# Editing a nanobody against a peptidase U32 C-terminal domain protein

The target is a bacterial peptidase family U32 C-terminal domain-containing protein.

Target sequence: MIMADKKVGKVSHYYNHLGVAIIEVKSPFSVGDTLKFVKHGTGEELFQQAISSIQEEHKQLEKAAKGQSVGVKVDKIVHEGVEVYKI

Starting nanobody, numbered sequentially along the chain: QVQLVEYGGGSVQAGGYLRLSCVASGSSSPIVEMGWYRQAPGKERELVASIFLSGDTNYADSVKGRFTISRDNAKNTVYLQMNSLKPEDTAVYYCAALLFEGYLRRYWGQGTQVTVSS

Backbone model:
């Protein structure tokens, strides 16, 4: 069951040595939002994290928009396919 | 250095079709997104269609139902099937590829002209 939380994207790639998740954006989210990372297939919550930066190209963005791929610094490992919700 | 080469541009009558392709070479990392943008004279470059590494697609409203983007990840190639072409589709079409090289960086092709006459 999808709770009141809105799905904002999914992780397409993770750069372990940098702690950066590449998120394919399905619905907008902004710096300061808390995102919930959910294991693909099971729905298991992996962790939540307030987002302090969103990066595209050489730019720090205040907001990620639908249709973008953005880099987000995450504190824990996320695998390809992890689903991302805004809470 | 990533190089992008577009193919398939040309002139057609309104109602016609074209298929663009773009081959990316020189990438040592996965291309996380590929896409097509267009720029008509005197206008800003605008997104036409993009396709994520997952295969999910995004389209400009003006082309939905008429254009189809696809990619072949093994060949680092992206395609744009353009059906039901209109004069307002006339533009230079640019291929783009998004890579992560410590930050996300978008590479561009040289562009290919598409001209749709009424």
């Amino acid at each position: 069951m999808i709770m009141a939380d809105k799905k904002v994207g999914k992780v397409s790639h993770y750069y372990n040595h940098l702690g950066v998740a590449i998120i394919e954006v399905k619905s907008p989210f902004s710096v300061g939002d808390t995102l919930k990372f959910v294991k693909h297939g099971t729905g298991e919550e992996l962790f939540q994290q307030a987002i302090s930066s969103i990066q595209e190209e050489h730019k720090q963005l205040e907001k990620a928009a639908k249709g973008q791929s953005v880099g987000v610094k995450v504190d824990k490992i996320v695998h390809e396919g992890v689903e991302v919700y805004k809470i | 250095q990533v190089q992008l080469v577009e193919y398939g541009g040309g002139s057609v009558q309104a109602g016609g079709y074209l298929r663009l392709s773009c081959v990316a070479s020189g990438s040592s990392s996965p291309i996380v997104e590929m896409g097509w943008y267009r720029q008509a004279p005197g206008k800003e470059r605008e997104l036409v269609a993009s396709i994520f590494l997952s295969g999910d697609t995004n389209y400009a409203d003006s082309v939905k139902g008429r254009f189809t983007i696809s990619r072949d990840n093994a060949k680092n190639t992206v395609y744009l099937q353009m059906n039901s072409l209109k004069p307002e589709d006339t533009a230079v079409y640019y291929c783009a590829a998004l890579l992560f090289e410590g930050y996300l960086r978008r590479y561009w092709g040289q562009g290919t002209q598409v001209t749709v006459s009424s």

None of these binders has been made or assayed; all structures and outcomes are predictions.

## V32Y

Binder Val32, in CDR1, grazes target Tyr15 and Ser69. With V32Y, predicted binding improves over the start, and this mutant becomes the working design. Tyr32 packs against target His13 and Ile22 and hydrogen-bonds to Tyr15, so the longer side chain probably fills space that valine cannot reach.

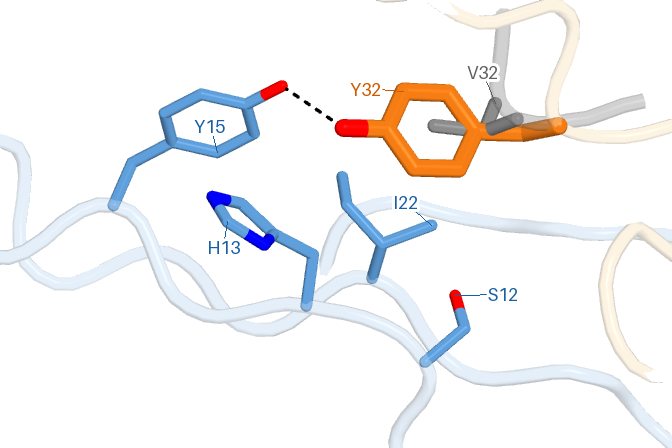
V32Y near target His13, Tyr15 and Ile22, with the old side chain gray, the new one orange and target residues blue. Here and below, any dashes link polar atoms that lie close in one sampled model; a bond that most other predictions lack is treated as absent in the text.

## L98Q

Binder Leu98, in CDR3, rests against target Glu56 and Ser69. The computed effect of L98Q is strongly unfavorable. No reliable bound structure emerges, so the cause is unclear.

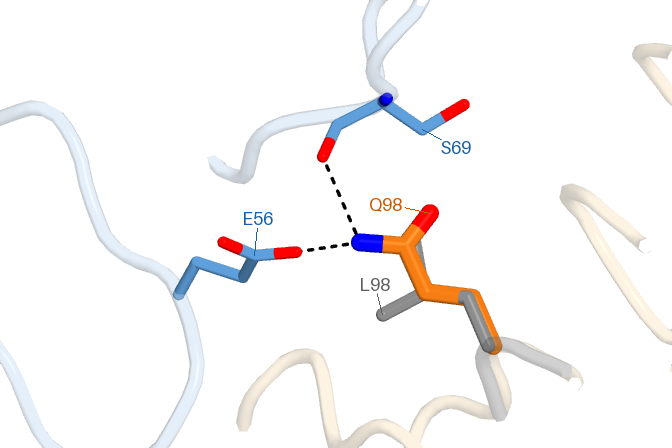
L98Q beside target Glu56 and Ser69.

## G102A

Binder Gly102, in CDR3, lightly contacts target Leu18. Judged against the working design, G102A confers greatly diminished predicted binding. The mutant cannot be placed with confidence; the loop may need a backbone shape that glycine adopts more easily.

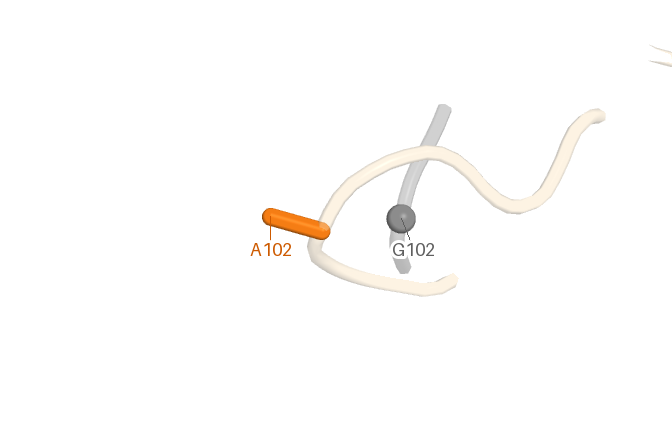
G102A, with no target residue near enough to draw.

## F100V+Y103N

In the binder's CDR3, Phe100 lies against target Tyr15, Leu18 and Ile22, and Tyr103 against target Glu57 and His58. With F100V+Y103N, binding is expected to decrease sharply. The complex becomes uncertain. Lost aromatic packing is a plausible cause, though neither edit can be singled out.

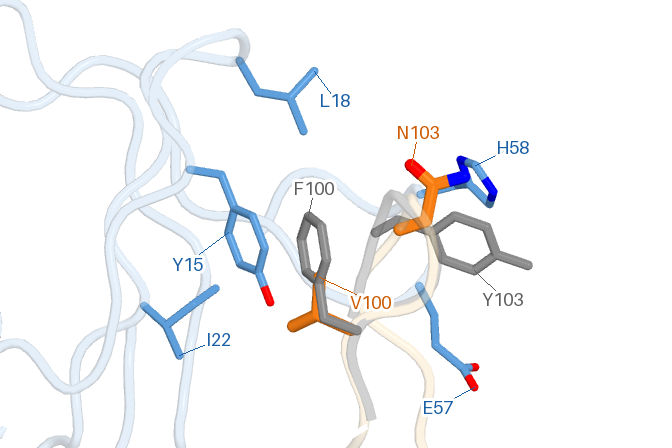
F100V+Y103N overlaid on the earlier pose, with target Tyr15, Leu18, Ile22, Glu57 and His58.

## E33Q

Binder Glu33, in CDR1, contacts target Gln68 and hydrogen-bonds to the Ser69 backbone. The E33Q mutant is predicted to gain substantial affinity and becomes the working design.

Gln33 hydrogen-bonds to the backbones of target Gly67 and Ser69 and to the Ser69 side chain. An amide both donates and accepts hydrogen bonds, whereas a carboxylate only accepts, which probably makes glutamine the better partner for this strand.

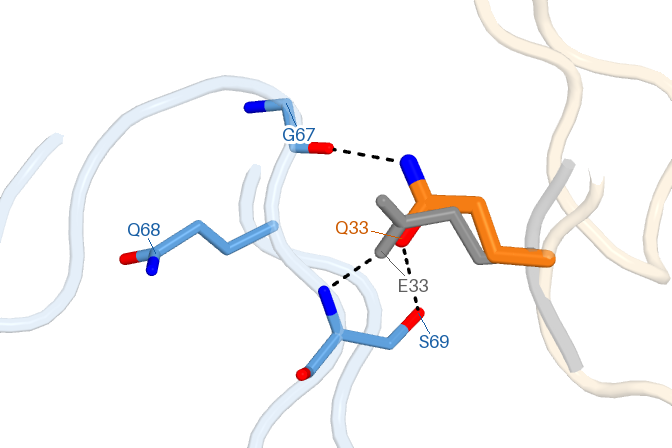
E33Q beside target Gly67, Gln68 and Ser69.

## L98Q+F100E

Binder Leu98 now touches target Ser69, while binder Phe100 covers target Tyr15, Leu18 and Ile22. Introducing L98Q+F100E greatly lowers modelled binding.

Gln98 hydrogen-bonds to target Glu56 and the Ser69 backbone. Binder Glu100 packs against and hydrogen-bonds to target Tyr15 but leaves Leu18 and Ile22, and binder Tyr32 also loses some packing. Here the new polar contacts apparently fail to offset the losses.

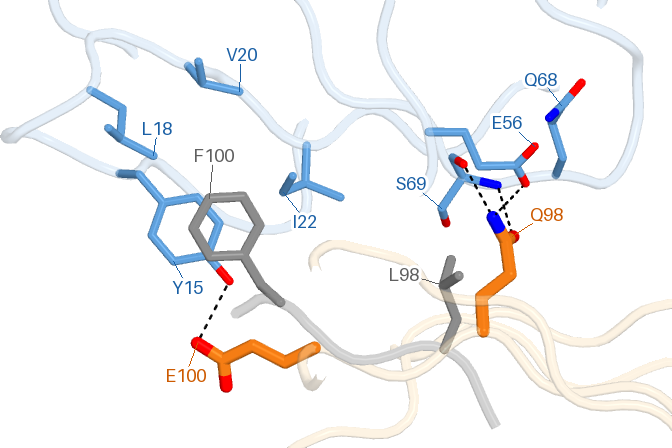
L98Q+F100E with target Tyr15, Leu18, Ile22, Glu56 and Ser69.

## N58S+F100E

Binder Asn58, in CDR2, brushes target Gly67, and binder Phe100 occupies the patch around target Tyr15. For N58S+F100E, the prediction is much weaker binding. There is no dependable structure from which to apportion the loss.

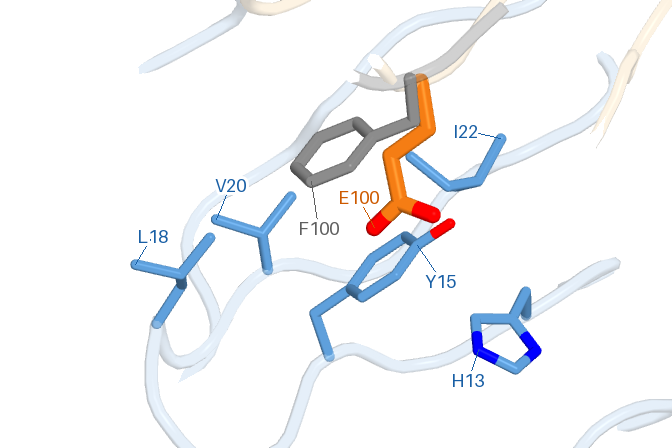
F100E from this mutant overlaid on the earlier pose, near target Tyr15, Leu18 and Ile22.

## N58S

N58S alone shortens the binder side chain that brushes target Gly67. Its computed effect is strongly unfavorable. Ser58 only skims target Lys66 and Gly67, while binder Gln33, Leu47 and Ser50 gain contacts. These changes do not explain the decline.

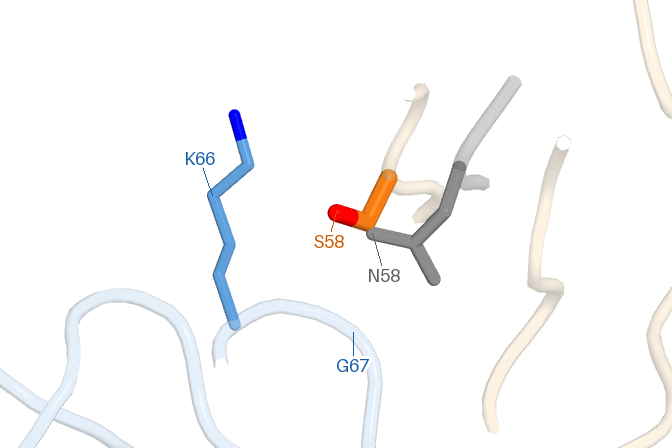
N58S beside target Lys66 and Gly67.

## F100E

F100E alone replaces the binder's ring against target Tyr15, Leu18 and Ile22 with an acidic group. Compared with the working design, it confers far poorer predicted binding. No trustworthy pose results. In this background, a charge beside nonpolar residues may be too costly a substitute for ring packing.

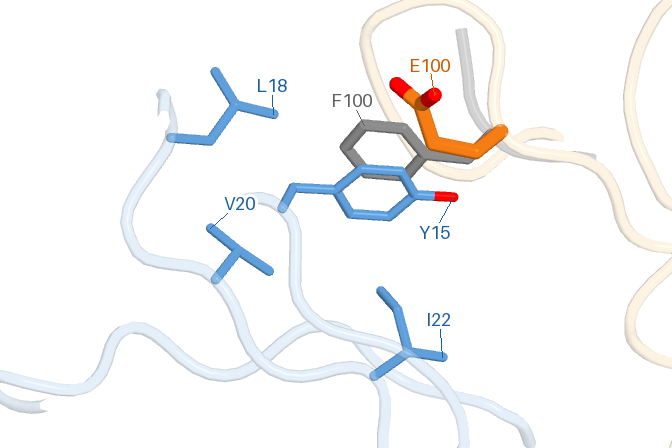
F100E with target Tyr15, Leu18, Val20 and Ile22.

## F52I

Binder Phe52, in CDR2, spans target Glu24, Lys26 and Gly67 through Ser69. With F52I, binding is expected to fall steeply. The mutant's placement is uncertain, but branched isoleucine probably cannot cover both strands as a flat ring does.

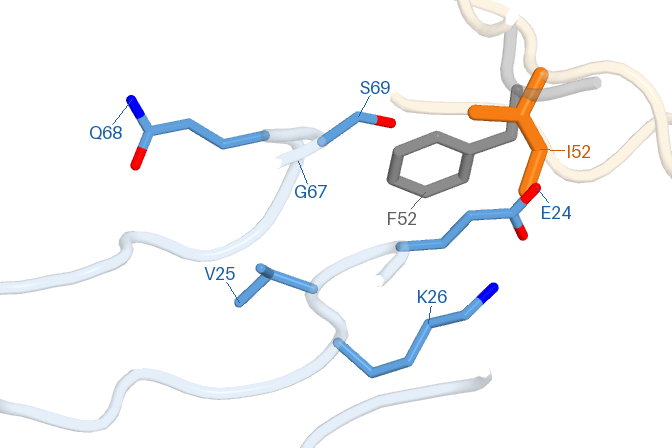
F52I overlaid on the earlier pose, with target Glu24 through Lys26 and Gly67 through Ser69.

## D56Q

Binder Asp56, in CDR2, forms a salt bridge with target Lys26 and lies near the like-charged Glu24. The D56Q mutant is predicted to lose considerable affinity. Gln56 scarcely reaches target Lys26, suggesting that the salt bridge is worth more than relief from repulsion.

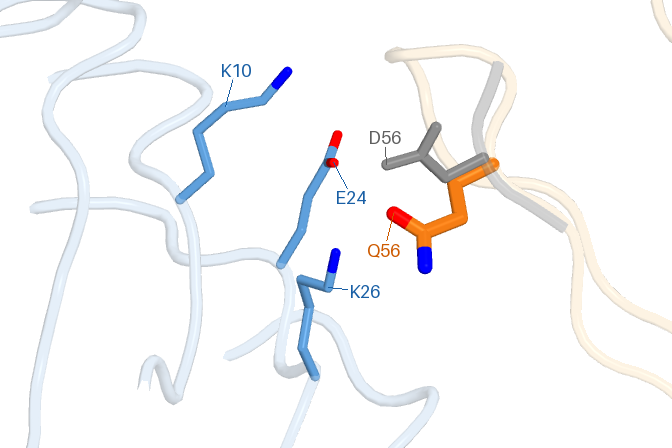
D56Q near target Lys10, Glu24 and Lys26.

## D56N+N58S

These edits alter binder Asp56, paired with target Lys26, and binder Asn58, beside target Gly67. Introducing D56N+N58S greatly lowers computed binding, and no clear pose remains. Losing the charge may contribute, but N58S is already harmful alone.

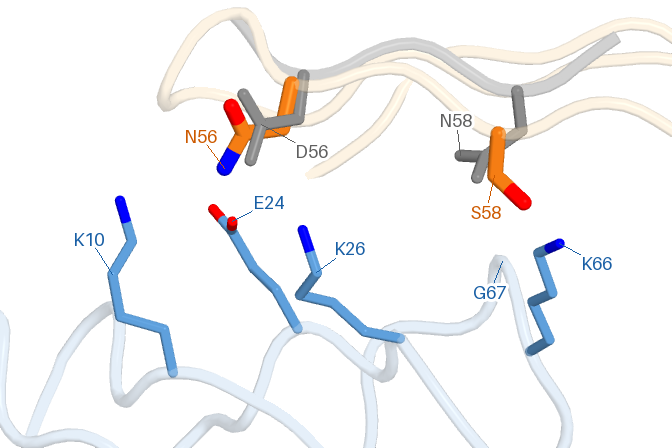
D56N+N58S with target Lys10, Glu24, Lys26, Lys66 and Gly67.

## N58S+L98Q

Binder Asn58 grazes target Gly67, and binder Leu98 sits against target Ser69. With N58S+L98Q, predicted binding improves, and both edits enter the working design.

Gln98 keeps that packing and adds hydrogen bonds to target Glu56 and the Ser69 backbone. Binder Ser58 stays peripheral, while Leu47 and Ser50 engage target Gly67. Each edit alone was strongly unfavorable, although L98Q was tried singly only before E33Q. The pair may seat the binder in a way neither achieves separately, but the contacts do not show why.

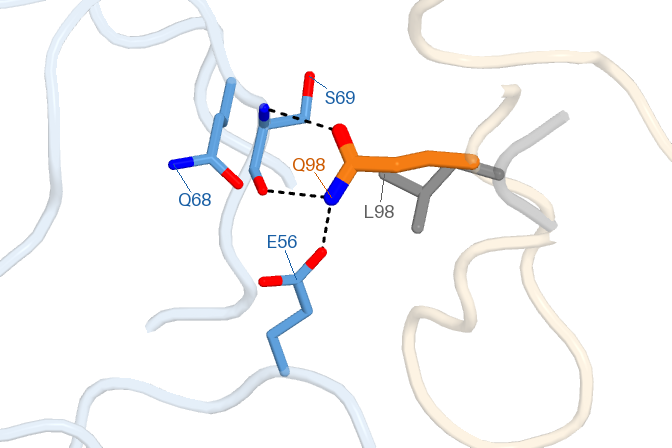
L98Q from this mutant, with target Glu56, Gln68 and Ser69.

## M34R+F100E

Binder Met34, in CDR1, has no persistent target contact, and Phe100 still covers target Tyr15, Leu18 and Ile22. The computed effect of M34R+F100E is favorable, and both edits are carried forward.

Glu100 packs against and hydrogen-bonds to target Tyr15, and binder Tyr103 gains contacts with target Gln55. Binder Arg34 makes no lasting contact with the target but might offset the added negative charge. Because the background now also includes N58S+L98Q, the tolerance of glutamate cannot be credited to arginine alone.

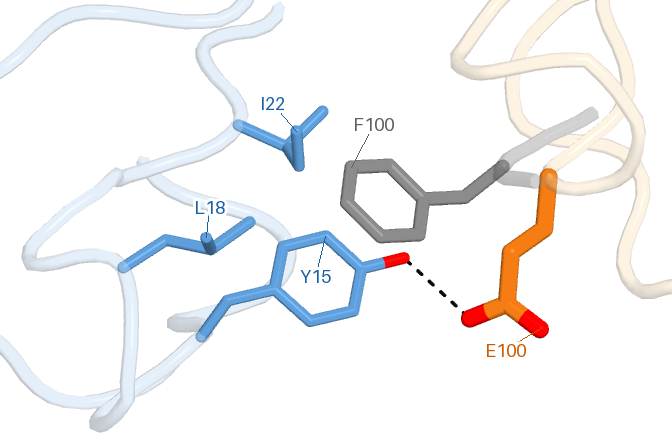
F100E from this mutant, with target Tyr15, Leu18 and Ile22.

## Y32R+D56E

Binder Tyr32 contacts target His13, Tyr15 and Ile22, and binder Asp56 now pairs with target Lys10. Relative to the working design, Y32R+D56E confers much weaker predicted binding.

Glu56 retains the salt bridge. Arg32 keeps target His13 and hydrogen-bonds to the Ser12 backbone but gives up Tyr15 and Ile22. That loss seems the likelier cause, though the edits are not separated.

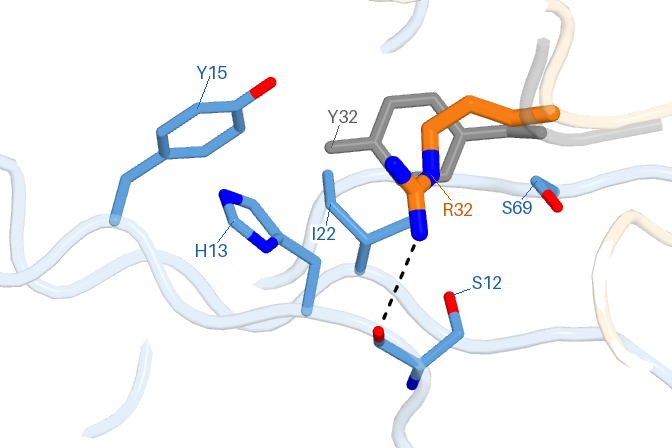
Y32R near target Ser12, His13, Tyr15 and Ile22.

## Y59E+Y103D

Binder Tyr59, in CDR2, makes a backbone hydrogen bond to target Lys66, and binder Tyr103 engages target Gln55, Glu57 and His58. With Y59E+Y103D, binding is expected to decrease greatly. No convincing complex forms in the model. Losing two rings and adding negative charge near target Glu57 could both contribute.

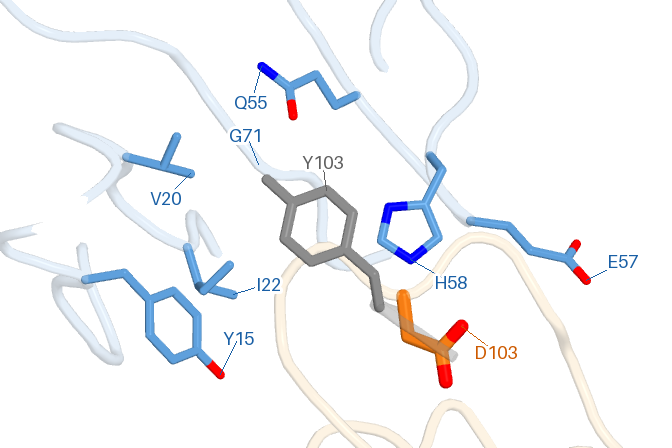
Y103D overlaid on the earlier pose, near target Gln55, Glu57 and His58.

## L53T+Y103I

Binder Leu53, in CDR2, hydrogen-bonds through its backbone to target Glu24, while binder Tyr103 hydrogen-bonds to target Gln55 and leans on His58. The L53T+Y103I mutant is predicted to lose much affinity.

Thr53 lacks the backbone bond. Ile103 packs against target Tyr15 and His58 and keeps a backbone bond with Glu57, but loses Gln55. Either missing hydrogen bond could matter.

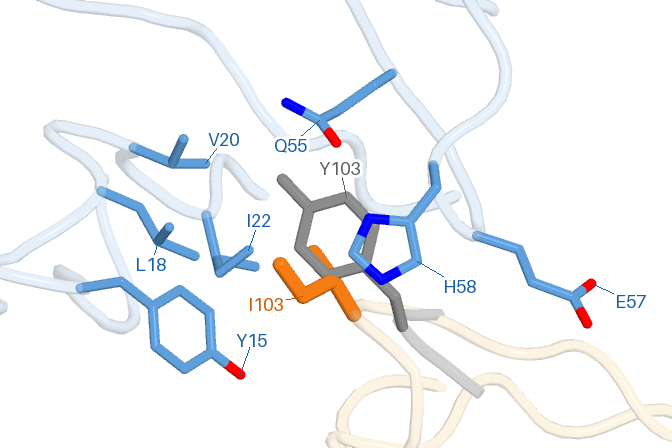
Y103I with target Tyr15, Gln55, Glu57 and His58.

## V32Y+E33Q+M34R+N58S+L98Q+F100E

The best design overall carries these six edits and is predicted to bind far better than the start, with a confidently modelled interface.

Final sequence: QVQLVEYGGGSVQAGGYLRLSCVASGSSSPIYQRGWYRQAPGKERELVASIFLSGDTSYADSVKGRFTISRDNAKNTVYLQMNSLKPEDTAVYYCAAQLEEGYLRRYWGQGTQVTVSS

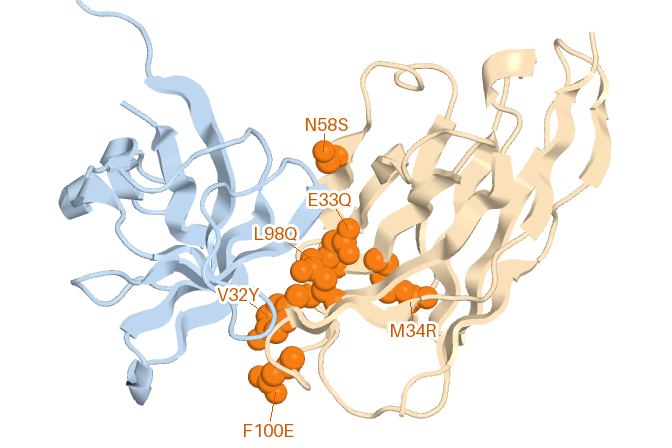
The final complex, with the target pale blue, the binder pale orange and side chains that differ from the start as orange spheres.

## What the target wants from a binder

The predictions favor aromatic side chains at three binder positions: tyrosine at 32 against target His13, Tyr15 and Ile22; phenylalanine at 52 across the strands bearing target Glu24 and Gln68; and probably tyrosine at 103 beside target Gln55 and His58, although that position was only edited in pairs.

They also favor a neutral amide at binder position 33, facing the target backbone around Gly67, and an acid at 56, near target Lys10 and Lys26. The binder's unedited Leu104 packs against target Ile22 and Val70, and its Arg105 and Arg106 pair with target Glu57 and Glu56, respectively.

Other preferences depend on context. Binder Gln98 is favored alongside Ser58, and Glu100 only in the design that also holds that pair and Arg34. The predictions argue against making N58S, L98Q or F100E in isolation, and against replacing binder Phe52 with isoleucine, neutralizing Asp56 or enlarging Gly102.